# Changing a nanobody against a DksA/TraR zinc finger protein

The target is a zinc finger DksA/TraR C4-type domain-containing protein from Propionibacteriaceae.

Target sequence: MDNDEILARLNEREEDLKAQLAELAKPVDLDGAIGFGKRIGDGTIQAVQAFNDSFSAQNLSDLHAQVRRAKQKLAEDTYGKCDECGEEIGKERLEFRPWSSKCVKHAV

Starting nanobody, numbered sequentially along the chain: QLQLVESGGGLVQAGGSMRLSCAASGSISIYAMGWHRQAPGKQRELVAAIDGKYTLYDDSVKGRFTISRDNTKNTVYLQMNSLKVEDTAVYYCARLKLTSLNADYWGQGTQVTVSS

Predicted starting complex, target first:
């Protein structure tokens, strides 16, 4: 994959992530939506939904940070090198996950 | 909590085919999904992964196995063709973390046994 193709993939994924994050933020203020002390029942259902939404938002935020890091690595000419050890990240791994900044040995 | 349930395993002769299914109890549409396998006395290893239109296969199964998914049914499949005795293992469905190939949810596994 050349740099223009890599950048197009990263931009496409970033736009998808922004849409997913916006969808998770729409209907409920996650900081105060549940309020501890609500009764079991409808409040419990809302608490589970809010925890699931918060968990998904954190996961998407972490992925967005990796996309931003990958774009930075393109500008630095370090794309494809592991941030931990400097060895090449596998080509198939980068085609599968173009935002990967660490090799399989150091990815978490 | 997400639950993953595998089905479709069993006994098959070498050269045969088998299709595994993995039903998820909730939406998996934004996550990569994977099939892993564990042969007796060995570590569990990734066999195939799918994330949107992208797939990744271990070299030992390329050209023989195909991963696919149906997000409307929250189901992931593994089509296994040209099976070899060395494909004998417990096969696990997994949800992969958004940021890595590490799994955060596992199924119970289904036994695949390939006889010569």
């Amino acid at each position: 994959m050349d740099n223009d193709e890599i950048l197009a993939r990263l931009n496409e994924r970033e736009e998808d992530l922004k849409a997913q994050l916006a969808e998770l933020a729409k209907p409920v203020d996650l900081d105060g939506a549940i309020g501890f002390g609500k009764r079991i029942g409808d409040g419990t259902i809302q608490a589970v939904q809010a925890f699931n939404d918060s968990f998904s938002a954190q996961n998407l935020s972490d992925l967005h940070a990796q996309v931003r890091r990958a774009k930075q690595k393109l500008a630095e000419d370090t794309y494809g090198k592991c941030d931990e050890c400097g060895e090449e990240i596998g080509k198939e791994r980068l085609e599968f996950r173009p935002w990967s900044s660490k090799c399989v040995k150091h990815a978490v | 909590q997400l639950q993953l349930v595998e089905s479709g395993g069993g006994l098959v002769q070498a050269g045969g085919s088998m299709r595994l299914s993995c039903a998820a109890s909730g939406s998996i549409s934004i996550y990569a999904m994977g099939w892993h396998r564990q042969a007796p006395g060995k570590q569990r290893e990734l066999v195939a992964a799918i994330d949107g239109k992208y797939t990744l296969y271990d070299d030992s199964v390329k050209g023989r196995f195909t991963i696919s998914r149906d997000n409307t049914k929250n189901t992931v499949y593994l089509q296994m063709n040209s099976l070899k005795v060395e494909d004998t293992a417990v096969y696990y469905c997994a949800r992969l973390k958004l940021t890595s190939l590490n799994a955060d949810y596992w199924g119970q596994g289904t036994q695949v046994t390939v006889s010569s």

Every structure and outcome here comes from prediction rather than measurement.

## Trial 1: p.Leu56Ser/p.Thr99Ser/p.Ala103Pro

Does predicted binding rise after p.Leu56Ser/p.Thr99Ser/p.Ala103Pro? No, it falls, so the starting design remains the parent sequence, the best so far.

In the binder, CDR2 Leu56 rests against target Glu92 and Phe96, CDR3 Thr99 meets target Asp62, Leu63 and Gln66, and Ala103 has no consistent partner. The variant cannot be placed reliably. The serines remove packing surface and proline restricts the backbone, so any of the three could be responsible.

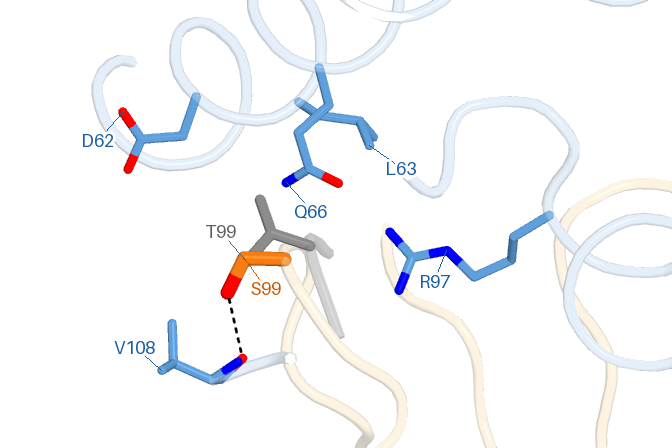
The p.Thr99Ser change, with the old side chain in gray, the new in orange, and target residues including Asp62, Leu63 and Gln66 in blue. Here and below, any dashes link polar atoms that lie close in one sampled model; only those that persist from model to model count as bonds in the text.

## Trial 2: p.Ser100Arg

Is the p.Ser100Arg variant predicted to bind more strongly? No, it appears to bind far more weakly, and is dropped.

Ser100 in CDR3 hydrogen bonds to the backbone of target Val108. With arginine, no dependable complex emerges. A long, positive side chain probably cannot reproduce that short-range bond, and may be unwelcome near target Arg93 and Arg97.

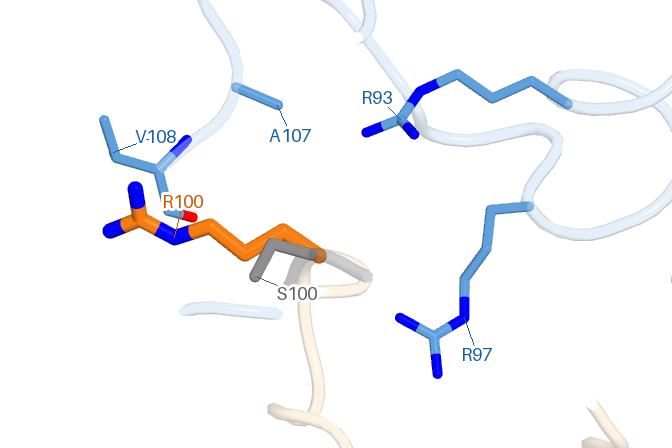
The p.Ser100Arg variant overlaid on the parent's pose, with target Arg93, Arg97, Ala107 and Val108.

## Trial 3: p.Asp51Ile/p.Leu56Tyr/p.Thr99Trp

Could p.Asp51Ile/p.Leu56Tyr/p.Thr99Trp give the target a stronger partner? No, the prediction is a far weaker one, and the parent sequence stays.

Binder Asp51 in CDR2 forms salt bridges with target Arg13 and Arg97 and lies against Phe96. Isoleucine removes its charge, while bulky rings replace the binder's packed Leu56 and Thr99. Lost attraction and crowding are both plausible, but the variant has no trustworthy placement to inspect.

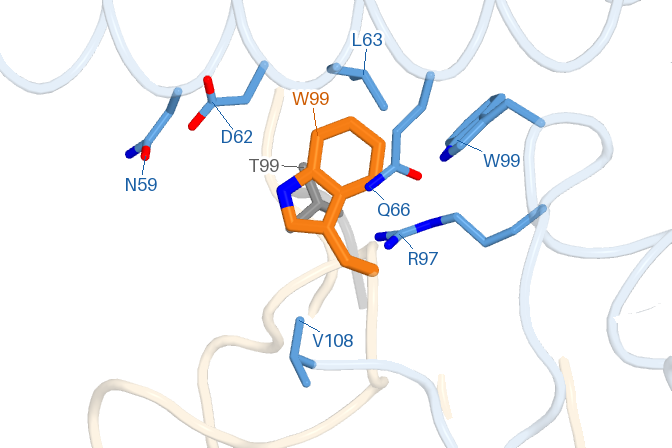
The p.Thr99Trp change overlaid on the parent's pose, near target Asn59, Asp62, Leu63 and Gln66.

## Trial 4: p.Ile30Arg

Does computed binding rise after p.Ile30Arg? Yes, it rises, and Arg30 enters the parent sequence.

Ile30 in CDR1 sits against target Gln20, which arginine only grazes. Elsewhere, binder Asp51 loses its salt bridge to target Arg13, binder Leu98 its backbone hydrogen bond to target Arg97, and binder Thr99 its contact with target Leu63. These losses do not explain the improvement.

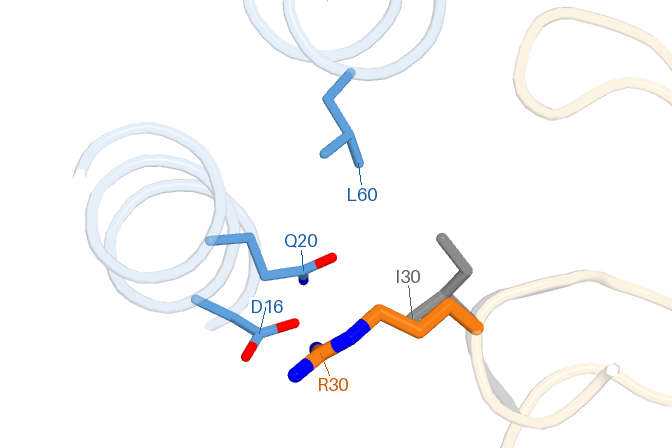
The p.Ile30Arg change with target Asp16, Gln20 and Leu60.

## Trial 5: p.Ala32Gly

Is the p.Ala32Gly variant expected to bind more strongly? No, it appears comparable, and Ala32 stays.

This CDR1 position only brushes target Arg97 with either residue, suggesting that the alanine methyl group adds little to the interface.

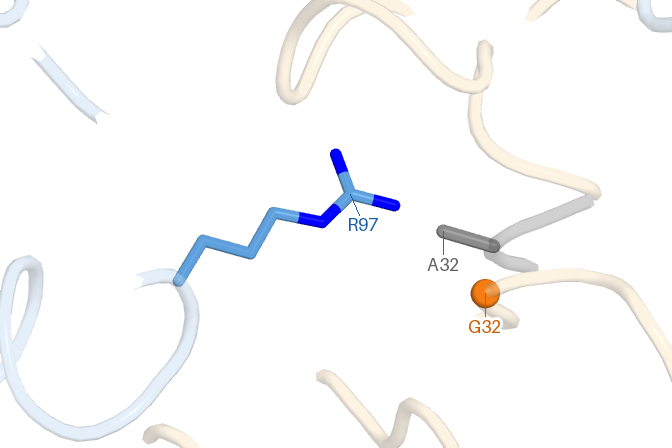
The p.Ala32Gly change beside target Arg97.

## Trial 6: p.Ile50Val

Would p.Ile50Val make a stronger partner than the parent sequence? No, it is modelled as an equivalent one, and is not adopted.

Both branched, hydrophobic residues make only glancing contact with target Phe96 from CDR2. Removing one carbon therefore seems to cost little.

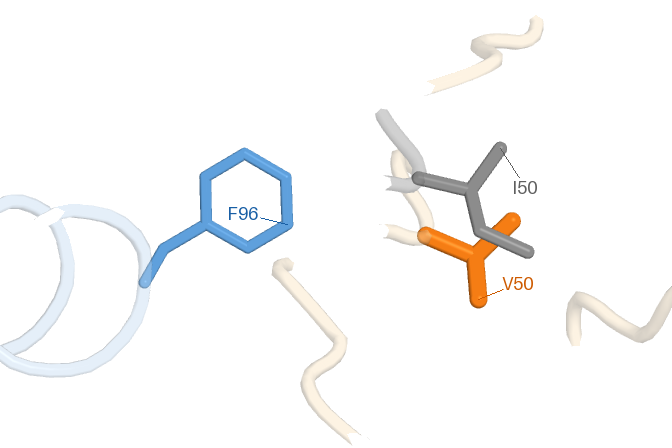
The p.Ile50Val change beside target Phe96.

## Trial 7: p.Lys97Asn

Does predicted affinity rise after p.Lys97Asn? No, it falls, so the binder keeps Lys97.

This CDR3 residue hydrogen bonds through its backbone to target Arg97, and so does asparagine. The differences lie with its neighbours. Binder Thr99 trades a backbone hydrogen bond to target Gln66 for packing against Leu63 and Gln66. Binder Ser100 loses its bond to target Val108, and binder Leu101 leaves target Arg93. Lysine may therefore help position the loop.

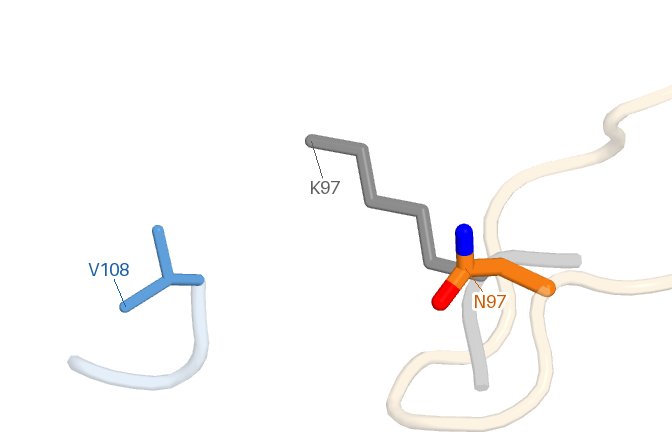
The p.Lys97Asn change with target Val108.

## Trial 8: p.Asp51Glu

Is the p.Asp51Glu variant predicted to bind more strongly? Yes, it appears to, and Glu51 is carried forward with Arg30.

Either acid lies against target Phe96 and pairs with target Arg97. Meanwhile, binder Thr99 gains contact with target Asn59, and binder Tyr54 loses a hydrogen bond to target Arg9. Glutamate's extra methylene may let the salt bridge form more comfortably, though the contacts alone do not establish that.

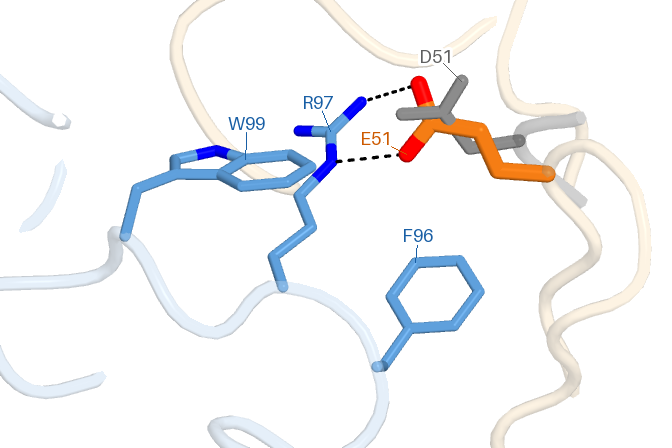
The p.Asp51Glu change among target Phe96, Arg97 and Trp99.

## Trial 9: p.Leu101Ser

Can p.Leu101Ser offer the target a stronger partner? No, a weaker one is predicted, and Leu101 stays.

This CDR3 leucine nestles against target Arg93, Phe96 and Arg97, whereas serine makes only a hydrogen bond to Arg93. Arginines have hydrocarbon stems as well as charged tips, and covering those stems and the aromatic ring seems worth more than one polar bond.

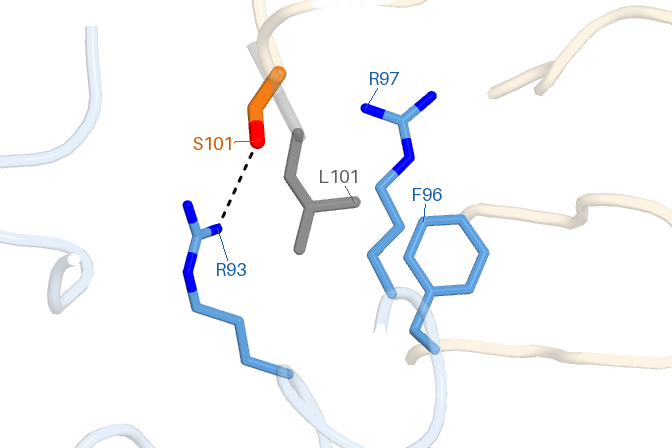
The p.Leu101Ser change with target Arg93, Phe96 and Arg97.

## Trial 10: p.Glu51Gly

Does modelled binding rise after p.Glu51Gly? No, it falls steeply, and the change is discarded.

Glycine has no side chain to pair with target Arg97 or cover Phe96, and the binder's placement becomes uncertain. This single change suggests that Glu51 is an anchor, although added backbone flexibility may also matter.

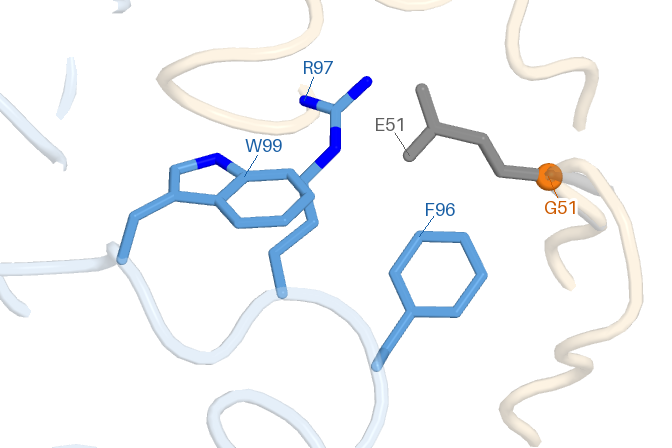
The p.Glu51Gly variant overlaid on the parent's pose, with target Phe96, Arg97 and Trp99.

## Trial 11: p.Tyr54Phe/p.Tyr57Lys/p.Arg95Thr

Is the p.Tyr54Phe/p.Tyr57Lys/p.Arg95Thr variant predicted to bind more strongly? No, it appears comparable, leaving the parent sequence unchanged.

In CDR2, Phe54 preserves tyrosine's packing against target Arg9 and Phe96, while position 57 still only skims target Glu92. In CDR3, replacing Arg95 removes a hydrogen bond to target Ser54. Binder Glu51 gains a salt bridge to target Arg13, binder Thr99 shifts from target Asn59 to Leu63, and binder Leu101 leaves target Arg97. Gains and losses may cancel.

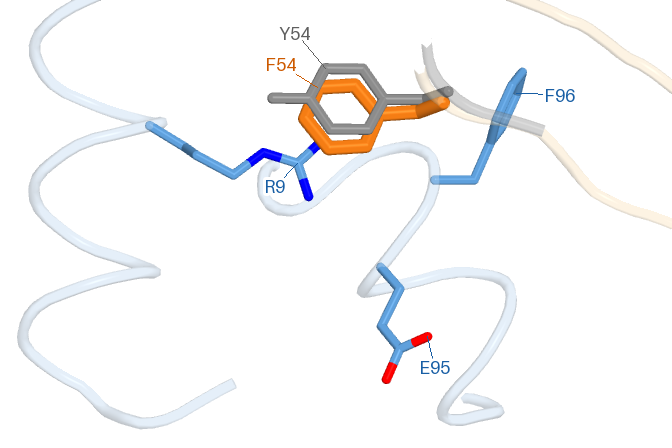
The p.Tyr54Phe change with target Arg9, Glu95 and Phe96.

## Trial 12: p.Arg30Ile/p.Glu51Asp/p.Leu56Tyr

Could p.Arg30Ile/p.Glu51Asp/p.Leu56Tyr yield a stronger partner? No, it is computed to be far weaker, and is set aside.

Binder Arg30, which now lies against target Phe55, and Glu51, paired with target Arg97, both revert, probably explaining part of the drop. What remains is the starting design plus Tyr56. Unlike that design, it cannot be placed convincingly, hinting that tyrosine fits less well than leucine against target Glu92 and Phe96.

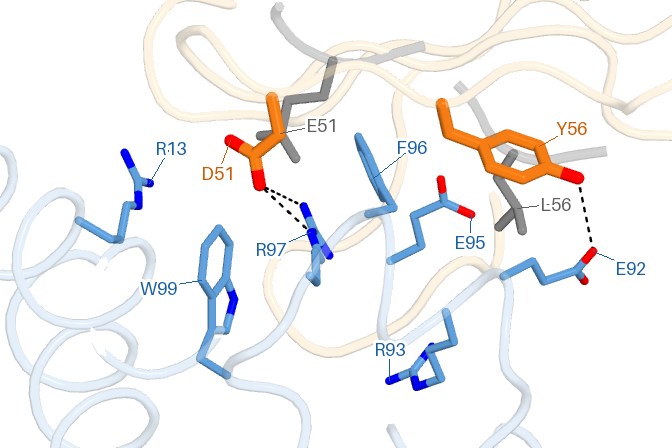
The p.Glu51Asp/p.Leu56Tyr changes near target Arg13, Glu92, Phe96 and Arg97.

## Trial 13: p.Arg30Ile/p.Glu51Asp/p.Thr99Ser

Does expected binding rise after p.Arg30Ile/p.Glu51Asp/p.Thr99Ser? No, it falls sharply, and the parent sequence stands.

The same two reversions accompany the loss of binder Thr99, which touches target Asn59 and hydrogen bonds through its backbone to Gln66. Again no reliable arrangement is found. Since only Ser99 distinguishes this variant from the starting design, threonine's methyl group may support packing or loop shape.

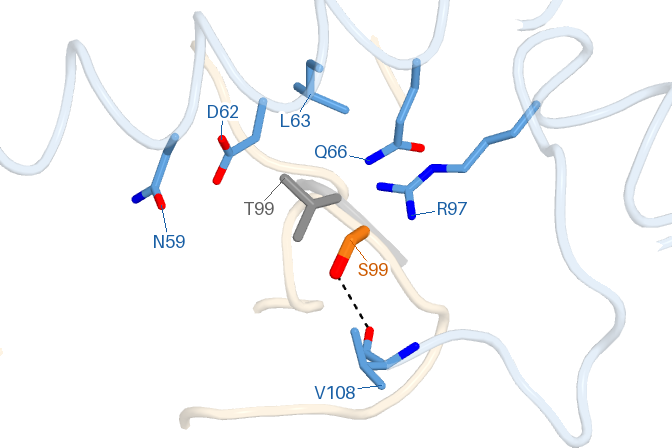
The p.Thr99Ser change near target Asn59, Asp62, Leu63 and Gln66.

## Trial 14: p.Tyr31Trp/p.Thr55Met/p.Thr99Ser

Is the p.Tyr31Trp/p.Thr55Met/p.Thr99Ser variant predicted to bind more strongly? No, it appears far weaker, and none of the changes is kept.

Tyr31 in CDR1 lies against target Ser54 and Phe55, but tryptophan finds no lasting contact. Binder position 55 remains marginal to target Phe96, and Ser99 keeps the backbone bond to target Gln66. Binder Arg30 and Leu98 both lose target Phe55, and binder Leu101 loses target Arg97, although Glu51 gains a bridge to target Arg13. Uncovering Phe55 may be costly, but no single change can be blamed.

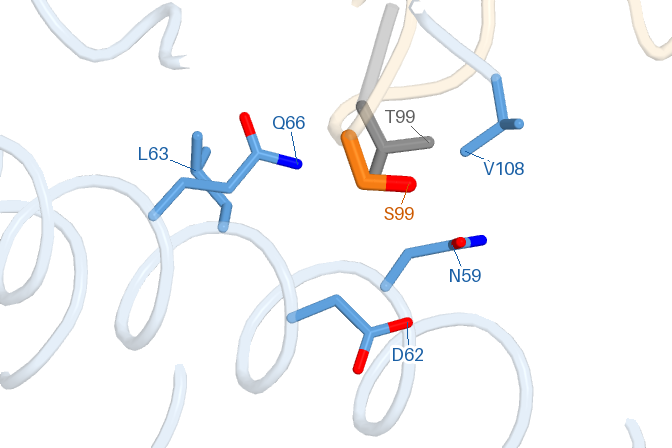
The p.Thr99Ser change with target Asn59, Asp62, Leu63, Gln66 and Val108.

## Trial 15: p.Ser27Thr/p.Arg30Leu/p.Tyr31Arg

Would p.Ser27Thr/p.Arg30Leu/p.Tyr31Arg give the target a stronger partner? Yes, a stronger one is predicted, and all three changes join the parent sequence.

In CDR1, Thr27 reaches target Ala50, where serine had no stable contact. Leu30 covers target Ser54 as well as Phe55. Arg31 gives up tyrosine's contact with Phe55 but stays against Ser54 and hydrogen bonds to its backbone. Binder Thr99 also moves from target Asn59 to Leu63. Nonpolar packing beside a hydrogen bond donor seems to suit this patch, though the credit belongs to the set.

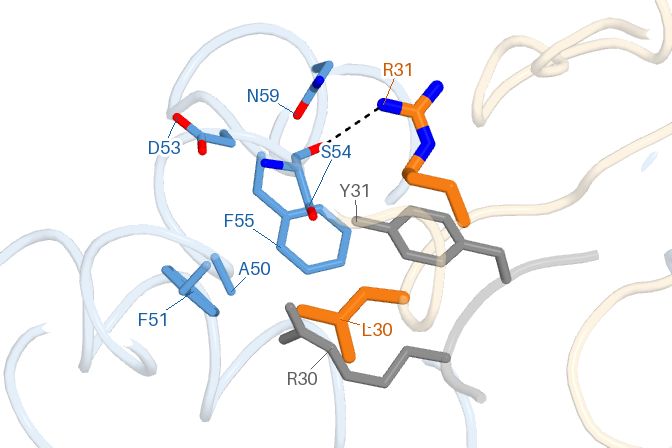
The p.Arg30Leu/p.Tyr31Arg changes near target Ala50, Ser54 and Phe55.

## Trial 16: p.Thr27Ser/p.Leu30Ile/p.Arg31Tyr

Does predicted binding rise after p.Thr27Ser/p.Leu30Ile/p.Arg31Tyr? No, it falls a long way, and the parent sequence is retained.

With the original CDR1 restored, Ser27 loses target Ala50, Ile30 moves to target Ser56 and Leu60, and Tyr31 bonds to target Asn59 instead of Ser54. Binder Leu98 loses target Phe55, and binder Thr99 loses target Asp62 and Leu63. New contacts from binder Glu51 to target Arg13 and Trp99, and from the Leu98 backbone to target Arg97, apparently cannot compensate.

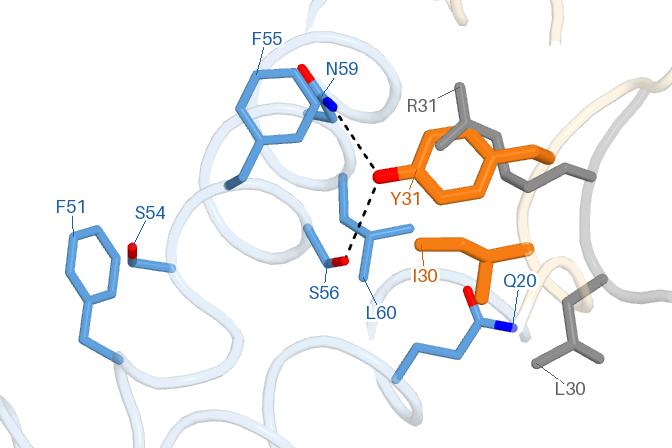
The p.Leu30Ile/p.Arg31Tyr changes near target Ser54, Phe55, Ser56, Asn59 and Leu60.

## The resulting design: p.Ser27Thr/p.Ile30Leu/p.Tyr31Arg/p.Asp51Glu

The best design overall comes from trial 15. It is predicted to bind far better than the start, with moderate confidence in the modelled interface.

Final sequence: QLQLVESGGGLVQAGGSMRLSCAASGTISLRAMGWHRQAPGKQRELVAAIEGKYTLYDDSVKGRFTISRDNTKNTVYLQMNSLKVEDTAVYYCARLKLTSLNADYWGQGTQVTVSS

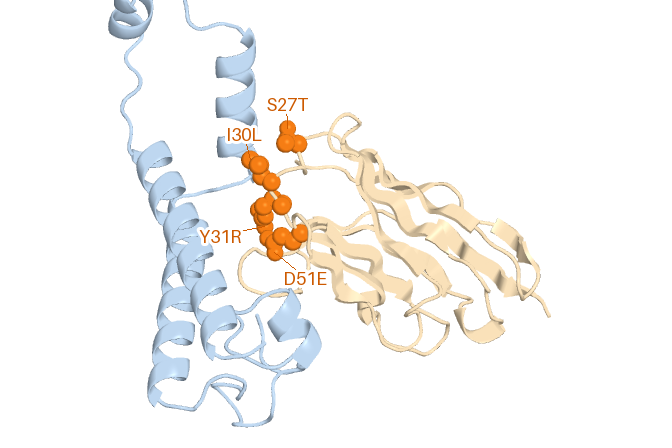
The whole final complex, with the target in pale blue, the binder in pale orange and side chains that differ from the start as orange spheres.

So what does this target want from a binder? Around target Phe96 and Arg97, the predictions favor an acid at binder position 51, preferably glutamate, with hydrophobic packing from Leu101 and probably Leu56. At binder position 54, either tyrosine or phenylalanine covers target Arg9 and Phe96.

In CDR3, they favor Lys97, the small hydrogen bond donor Ser100 facing target Val108, and probably Thr99 against the target helix bearing Leu63. In CDR1, they favor Thr27, Leu30 and Arg31 together, engaging target Ala50, Ser54 and Phe55, with binder Leu98 also covering Phe55.

The predictions argue against removing the acid at binder position 51, placing arginine at 100, or trading Leu101 for a small polar residue. Less directly, they discourage tyrosine at 56 and serine at 99. An extra salt bridge to target Arg13 does not by itself signal improvement, while keeping both target phenylalanines, Phe55 and Phe96, covered appears to matter more.